Interviewer: The target is an alpha/beta hydrolase fold-3 domain-containing protein from Sphingomonadales, and its partner is an 81-residue minibinder.

The target sequence is: MAISIQARVVNFILRKTGIYKKLFSGGPKFPAILAKARATPLPQPKDKWRAKLTIKQSQFNGHDIWHFAPKNGQASANILFWHGGGYVYSAADAHLDFMAHMADKYGWNITAPLYPLSPEFTAEHIQKWAVDFYIDYLAKLDGAPFIMGGDSAGGGMTATIAQHARGNALGMANALILICPWLKLSPDYAEQQIIEPRDAILSIRGIDDAAKLYAAHWEVDDPRVSPIFGDWSGLPPILCFGGGDDILVTNARALHEKLPNIEYIELAQMIHDWPIFIFPESRKAQAKIAQFASQNIKAA

The starting binder is: GLPLSDAQMKFLVSVGKYLKIKYKVVDGAVIFDIVPSNGDYDDDQDADDENNRSIVTANEDGSLKFVVKSSGVEEIESVSD

The two are predicted to dock like this:
């Protein structure tokens, strides 16, 4: 099936400008690229969203938490969202716009931790921080139902937190939403080399370097950083998305092969993270995500 | 290439703003900065670097025409509905 002209134009522009792929190029320049990112002010929600929504920040253990909610106080769902960025970048403008759009259109009450990043912190600290935040979040929900999701590295975080919660008998999300998830840190699937020339956002070297910064002294295949190797039994319903022009599609496909009963949506020729964007396929995926969330909250 | 329609122009400008890509609007066209083929893109370069840019205009059939210039190499690609 042909993707929309909007998706093709976005893909073409990203491939030719190289601006996002440069951020994930890795190699000898990677430390300088990350240092420049740290020196850049973090994105803020646009004024149009602040006019339409209640948008707040809080702090947890030294890191900011974004909150997006309808102004009328009548939320349809509570969402815990873990942003992508390879564990080396914080939430981008696209993440904030996605969360704001979902809060506005679907009435979501979204909590989005801006968790600690590599290389300043490593997986041992970051995973512990995320678990501590998750426990705090559960306490504040006081048993209310919620959906947990994330994109890319945040999809990996979603999976590791869910596996930790199940393994420790903590409260659990009513469903999981994995958007182009990074589930296996090592980029050693043969198909990734075939896909990489078409990937407008990620590179194998960049993912490999980010993986090593994150895992640090842990093995890159440790289930706490590569949840594909973790225990998926007893987890709630999963909706997973993949894009055919994304080297991480191998991760989503591997998950679906392991768990054939999950709901998996893949679009051929589609870029990494396509469900968070603004073109027609993105909006259709967002509607599907909202429907999936609603169905699983109601069934609880 | 033919001048972009108002709708095509508005769409391409919205893409540039959304993705935070440097762009320039010229009469009938949109110009995007691109990373040189050798990988030496400077974030401070403006959109009028004639050696590393994509110029977007229209084709007669209403598709978008991209003239991509990168490190002295020029390519022409079209993107249609």
């Amino acid at each position: 099936m042909a993707i929309s002209i909007q998706a093709r134009v976005v893909n073409f522009i990203l491939r030719k400008t190289g601006i996002y792929k440069k951020l994930f190029s890795g190699g000898p320049k990677f430390p300088a690229i990350l240092a420049k990112a740290r020196a850049t002010p973090l994105p803020q929600p646009k004024d149009k969203w602040r006019a339409k929504l209640t948008i707040k920040q809080s702090q947890f253990n030294g890191h900011d938490i974004w909150h997006f909610a309808p102004k009328n106080g009548q939320a349809s769902a509570n969402i815990l969202f873990w942003h992508g960025g390879g564990y080396v970048y914080s939430a981008a403008d696209a993440h904030l716009d996605f969360m704001a759009h979902m809060a506005d259109k679907y009435g979501w009450n979204i909590t989005a931790p801006l968790y600690p990043l590599s290389p300043e912190f490593t997986a041992e600290h970051i995973q512990k921080w995320a678990v501590d935040f998750y426990i705090d979040y559960l306490a504040k929900l006081d048993g209310a139902p919620f959906i947990m999701g994330g994109d890319s590295a945040g999809g990996g975080m979603t999976a590791t937190i869910a596996q930790h919660a199940r393994g420790n008998a903590l409260g659990m999300a009513n469903a999981l939403i994995l958007i182009c998830p990074w589930l296996k840190l090592s980029p050693d699937y043969a198909e990734q080399q075939i896909i990489e020339p078409r990937d407008a956002i990620l590179s194998i070297r960049g993912i490999d370097d980010a993986a090593k910064l994150y895992a640090a002294h842990w093995e890159v295949d440790d289930p706490r950083v590569s949840p594909i190797f973790g225990d998926w039994s007893g987890l709630p319903p999963i909706l997973c998305f993949g894009g055919g022009d994304d080297i991480l599609v191998t991760n989503a496909r591997a998950l679906h092969e392991k768990l054939p009963n999950i709901e998996y949506i893949e679009l051929a020729q589609m870029i990494h993270d396509w469900p968070i964007f603004i073109f027609p396929e993105s909006r259709k995926a967002q509607a599907k995500i909202a429907q999936f969330a609603s169905q699983n909250i109601k069934a609880a | 290439g033919l001048p972009l329609s108002d709708a095509q122009m508005k769409f391409l400008v919205s893409v540039g703003k959304y993705l935070k890509i440097k762009y320039k609007v010229v009469d009938g066209a949109v110009i995007f900065d691109i990373v040189p083929s050798n990988g030496d893109y400077d974030d401070d370069q403006d959109a009028d670097d004639e050696n590393n840019r994509s110029i977007v205009t229209a084709n007669e059939d209403g598709s978008l025409k991209f003239v991509v210039k990168s490190s002295g190499v020029e390519e022409i690609e079209s993107v249609s509905d």

Where does the binder sit?

Designer: Mainly along the target's N-terminal helical region, where hydrophobic I5, V9, V10, F12, I13 and L14 lie among charged R8 and K16. The site extends to target Y20, D93 and a loop carrying F277, I278 and F279. Every structure and outcome here is computed, and none is confirmed by experiment.

Interviewer: Each trial is compared with the best binder so far, the parent sequence. What does L19A do, in the binder's first helix?

Designer: Predicted binding is far weaker. The leucine rests against target L14 and Y20, whereas the alanine variant cannot be placed reliably on the target. A methyl group probably leaves too much of that hydrophobic patch uncovered.

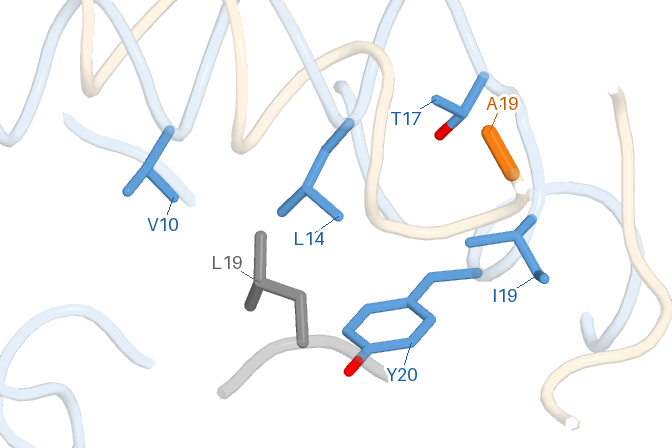
L19A is overlaid on the parent's pose, with the old side chain gray, the new one orange, and target V10, L14, T17, I19 and Y20 blue. In every panel, a dashed line is a polar contact in that particular model; the description keeps to bonds found in a majority of the models.

Interviewer: And L19Y+D43Y?

Designer: That pair is predicted to bind far worse, with no dependable pose. It replaces both the leucine and a loop aspartate that forms a salt bridge with target K36. Burying a hydroxyl at binder position 19 could be costly, as could losing the charge pair, but the effects cannot be separated.

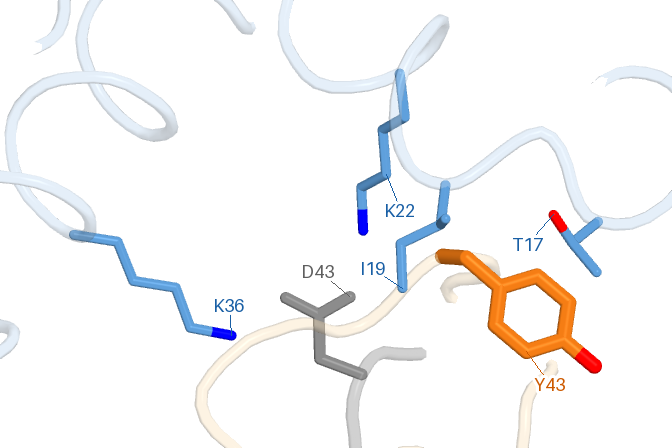
D43Y is overlaid on the parent's pose beside target T17, I19, K22 and K36.

Interviewer: What about V79F, on the fifth strand?

Designer: Predicted affinity rises sharply. Valine touches target R8 and V9; phenylalanine keeps those and also reaches I5 and F12. The larger ring seems to span neighbouring turns of the target helix, covering more nonpolar surface. Elsewhere, binder K20 loses its packing against target D93 but retains their salt bridge. This becomes the parent sequence.

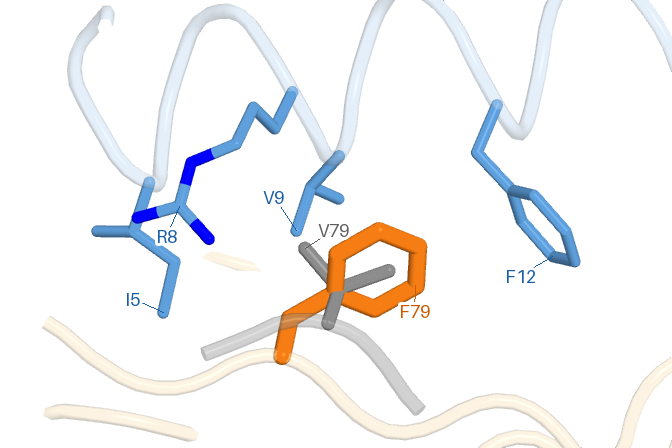
V79F is shown with target I5, R8, V9 and F12.

Interviewer: How does K20N fare, in the loop after the first helix?

Designer: It is predicted to be neutral, and lysine stays. The salt bridge to target D93 disappears, and asparagine only grazes target I19 and D93. That charge pair apparently contributes little, perhaps because water competes for both partners.

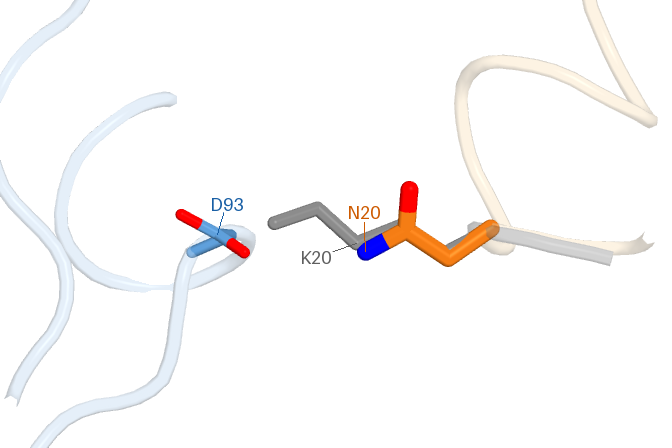
K20N is shown beside target D93.

Interviewer: What happens with F66W, on the fourth strand?

Designer: Predicted binding is much weaker. Either ring lies against target V9, F12 and I13, so the contacts don't explain the drop. The bulkier indole may simply fit this surface less comfortably.

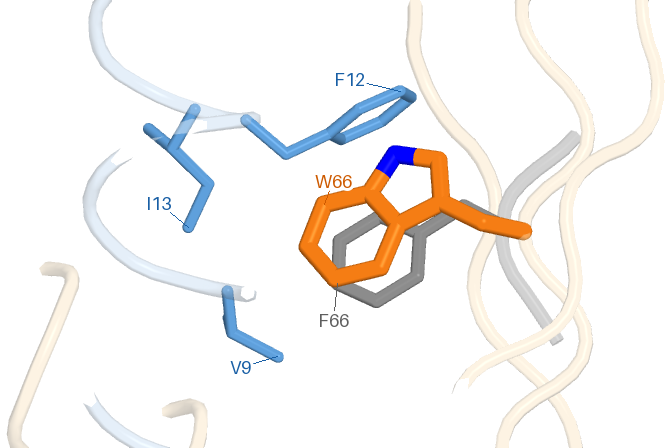
F66W is shown against target V9, F12 and I13.

Interviewer: And Y18D+D81A?

Designer: Together they are predicted to be deleterious. In the first helix, binder Y18 leans on target F277 and I278. Aspartate trades that for a salt bridge with target K46, while coming close to the like charge of target D97. Binder I21 also loses contact with target I19. At the binder's C terminus, either residue only brushes target I5 and R8. Lost aromatic packing and charge repulsion are plausible causes, though neither mutation is tested alone.

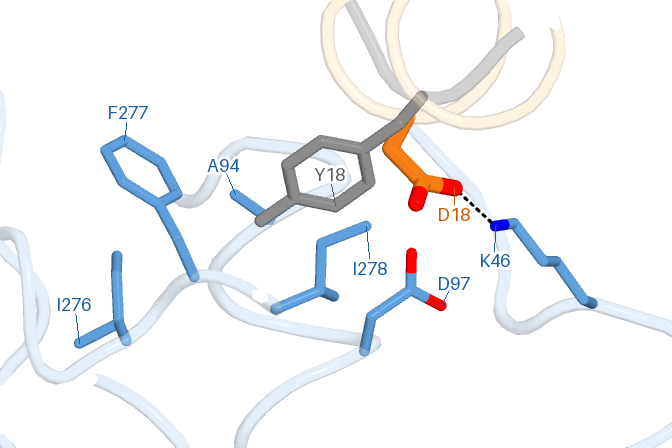
Y18D is shown among target K46, D97, F277 and I278.

Interviewer: What does F79I do?

Designer: Predicted affinity falls, so phenylalanine stays. Isoleucine still meets target R8, V9 and F12 but no longer reaches I5. Binder L19 also loses target Y20, and binder I21 loses target I19. This suggests that position 79 benefits from the ring's reach and shape as well as its hydrophobicity.

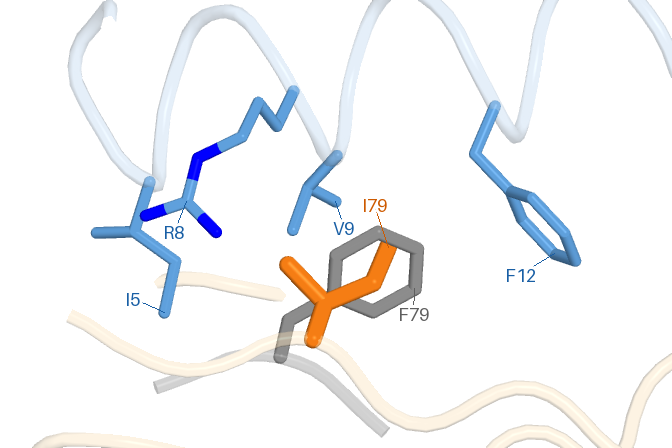
F79I is shown with target I5, R8, V9 and F12.

Interviewer: How about F11V, in the first helix?

Designer: It is predicted to bind far worse. Phenylalanine covers target Q6 and V9, while valine retains only Q6. Binder L12 and V15 pick up contact with target V9, but binder L19 loses target Y20 and binder F66 loses target I13. The neighbours apparently cannot make up for the missing ring.

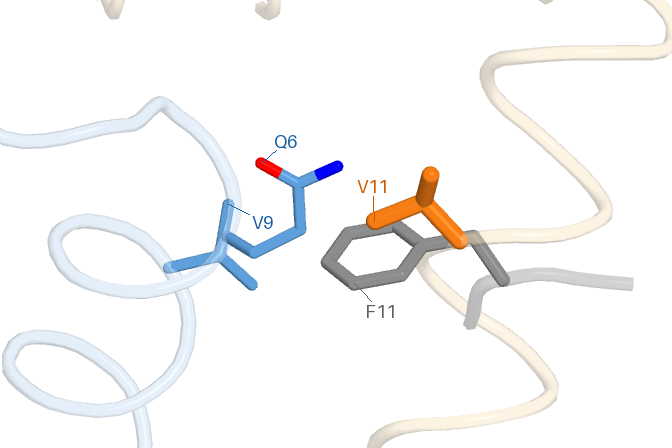
F11V is shown next to target Q6 and V9.

Interviewer: What is the effect of the loop mutation I21N?

Designer: Predicted binding is weaker. Isoleucine sits against target T17 and I19. Asparagine stays on T17 and adds a hydrogen bond to it, but gives up I19. An amide must shed water to make such a bond, so the gain may not repay the lost nonpolar contact.

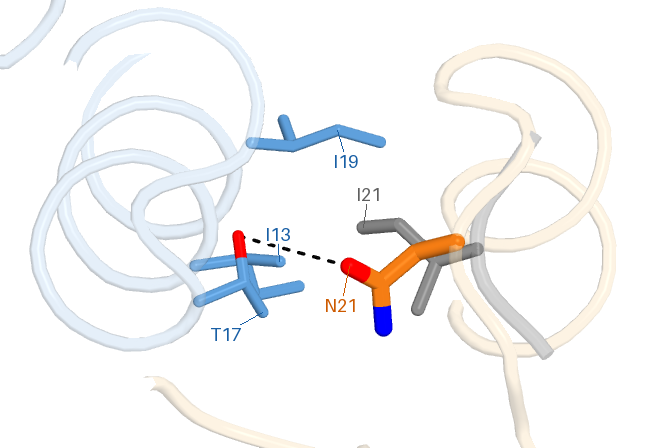
I21N is shown with target I13, T17 and I19.

Interviewer: And L19F?

Designer: This is predicted to be beneficial, and it joins V79F in the parent sequence. Phenylalanine keeps leucine's contacts with target L14 and Y20, adds V10, F277 and F279, and makes a backbone hydrogen bond to Y20. Binder I21 also gains contact with target L14. The ring appears to fill a hydrophobic pocket between the target's N-terminal region and its aromatic loop, which fits the poor prediction for alanine.

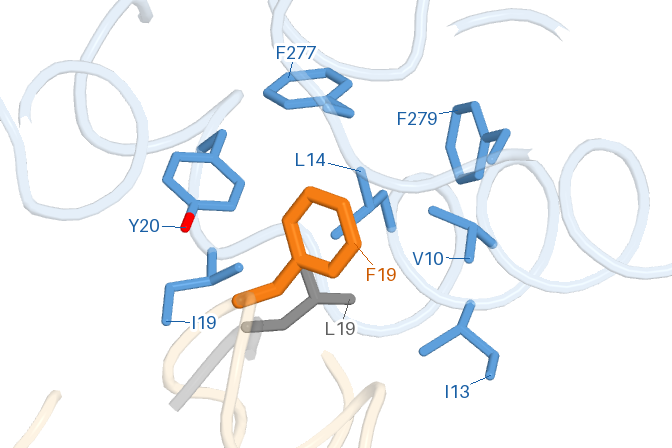
L19F is shown among target V10, L14, Y20, F277 and F279.

Interviewer: What about E77D, on the fifth strand?

Designer: Predicted affinity falls steeply. Glutamate lies against target F12 in the parent sequence, and the aspartate variant has no trustworthy placement. The charge is unchanged, so the shorter chain may offer the ring too little nonpolar surface, though without a pose that remains a guess.

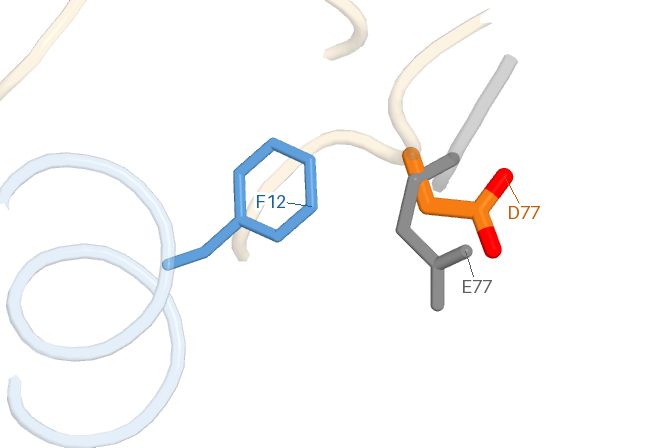
E77D is overlaid on the parent's pose next to target F12.

Interviewer: How does K20H compare?

Designer: Predicted binding is about the same, and lysine is kept. Histidine replaces the packing and salt bridge at target D93 with a hydrogen bond. Taken with K20N, this suggests the position does not need a positive charge.

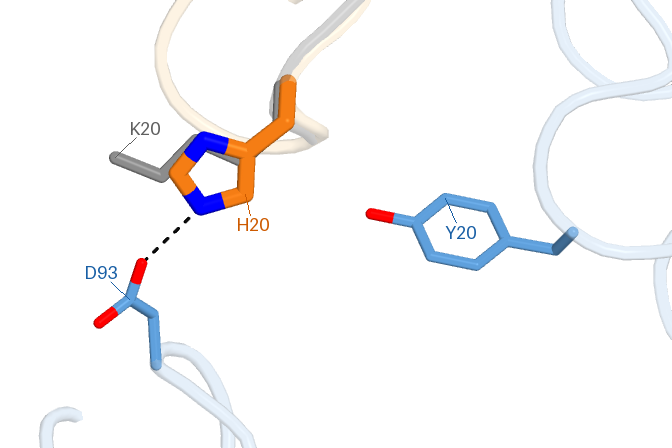
K20H is shown with target Y20 and D93.

Interviewer: What happens with V68T+E77V, on the fourth and fifth strands?

Designer: The pair is predicted to bind better, and both enter the parent sequence. Binder position 68 shifts its contact from target F12 to K16, while valine at 77 stays on F12. Binder L64 gains contact with target I5, and binder F66 loses target I13. Valine favors strands and offers a wholly nonpolar side chain, which might explain why it is accommodated where the similarly short aspartate is not. Threonine may suit the more polar surroundings of the lysine. Neither mutation can take the credit alone.

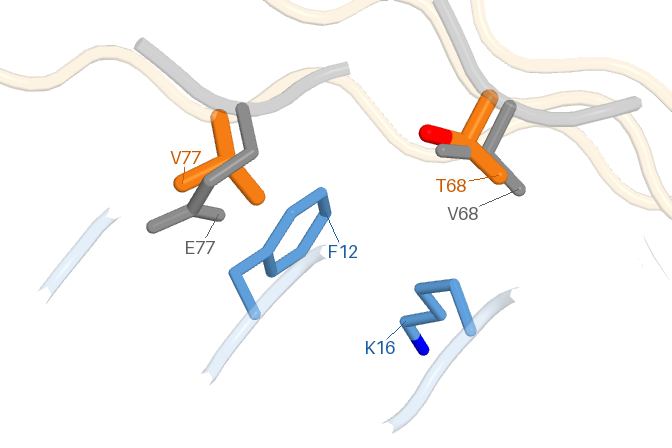
V68T+E77V is shown with target F12 and K16.

Interviewer: And F19W?

Designer: It is predicted to be deleterious. Tryptophan keeps target V10, L14, Y20 and F277, hydrogen bonds to Y20, and exchanges F279 for I19 and I278. Binder Y18 gains target D97 and binder F66 regains target I13. However, binder V15 comes off target V10, and binder I34 and V35 lose their packing against target T17. The larger ring may be making room for itself at the expense of the surrounding interface.

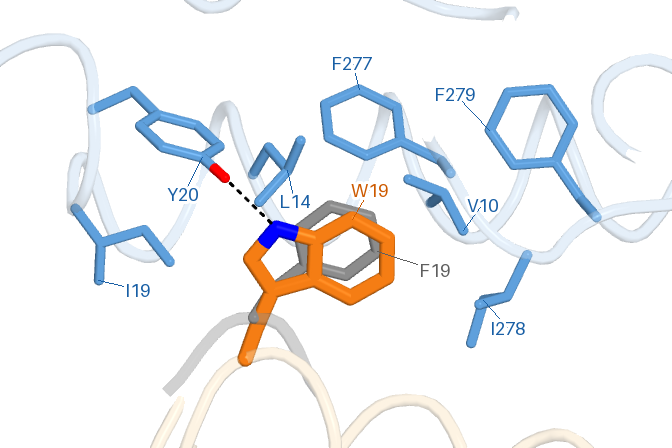
F19W is shown among target V10, L14, I19, Y20, F277, I278 and F279.

Interviewer: What does E75F do, on the fifth strand?

Designer: Predicted binding is far weaker. Glutamate forms a salt bridge with target K16, and with phenylalanine no reliable complex emerges. The ring cannot supply the complementary charge, so this pairing may matter more than the one at target D93, although added bulk could also contribute.

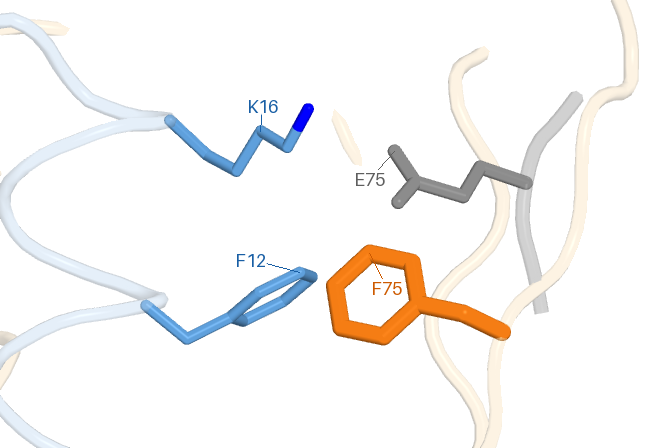
E75F is overlaid on the parent's pose beside target F12 and K16.

Interviewer: How about F11M+E75D?

Designer: Predicted affinity falls. Methionine holds target Q6 but loses V9, and aspartate scarcely reaches target K16, giving up the salt bridge. Binder I21 and F66 both gain contact with target I13, apparently without compensating. Each mutation preserves broad chemical character while changing shape or reach, and either could be responsible.

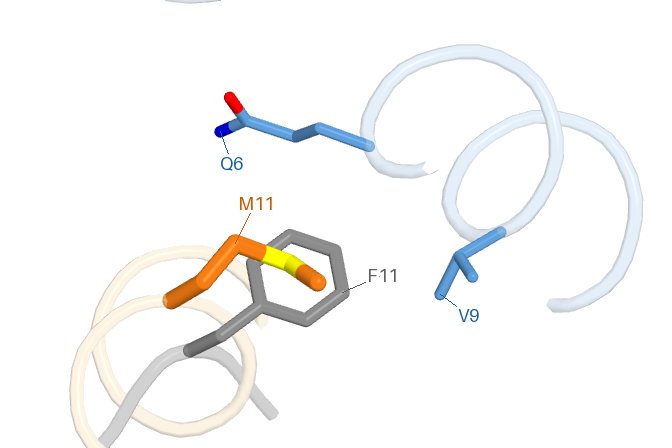
F11M is shown next to target Q6 and V9.

Interviewer: Which design ranks best overall?

Designer: The one carrying L19F+V68T+E77V+V79F. It is predicted to bind far better than the start, and its interface is modelled with confidence.

Its sequence is: GLPLSDAQMKFLVSVGKYFKIKYKVVDGAVIFDIVPSNGDYDDDQDADDENNRSIVTANEDGSLKFVTKSSGVEEIVSFSD

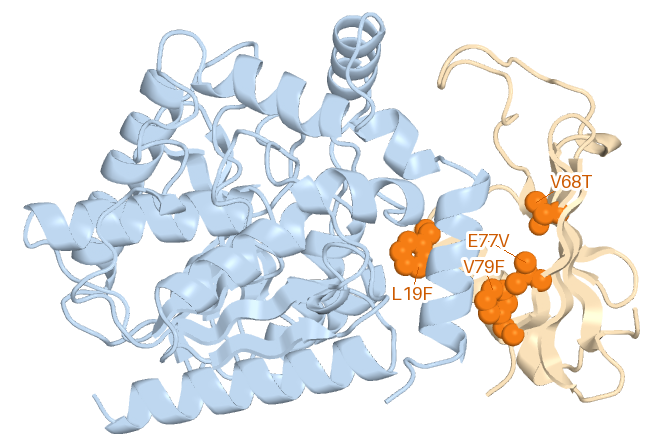
The whole final complex is shown with the target pale blue, the binder pale orange, and side chains that differ from the start as orange spheres.

Interviewer: So what does this target want from a binder?

Designer: The predictions favor well-fitted phenylalanines along its hydrophobic N-terminal helix. Binder F79 spans target I5, R8, V9 and F12, binder F11 covers target Q6 and V9, and binder F66 meets target V9 and F12. Binder F19 links target V10, L14 and Y20 to the loop bearing F277 and F279.

Around that core, they favor a nonpolar residue at binder position 21 and, as a pair, threonine at 68 with valine at 77. They also support keeping a glutamate at 75, long enough to reach target K16, and, less certainly, tyrosine at 18 against the target loop. Binder position 20 tolerates lysine, asparagine or histidine.

They argue against shrinking the side chains at binder positions 11, 19 and 79, enlarging 19 or 66 to tryptophan, putting an amide at 21, replacing the charge at 75 with a ring, or placing aspartate at 77. On this surface, predicted affinity seems to depend on matching size and shape as well as chemistry.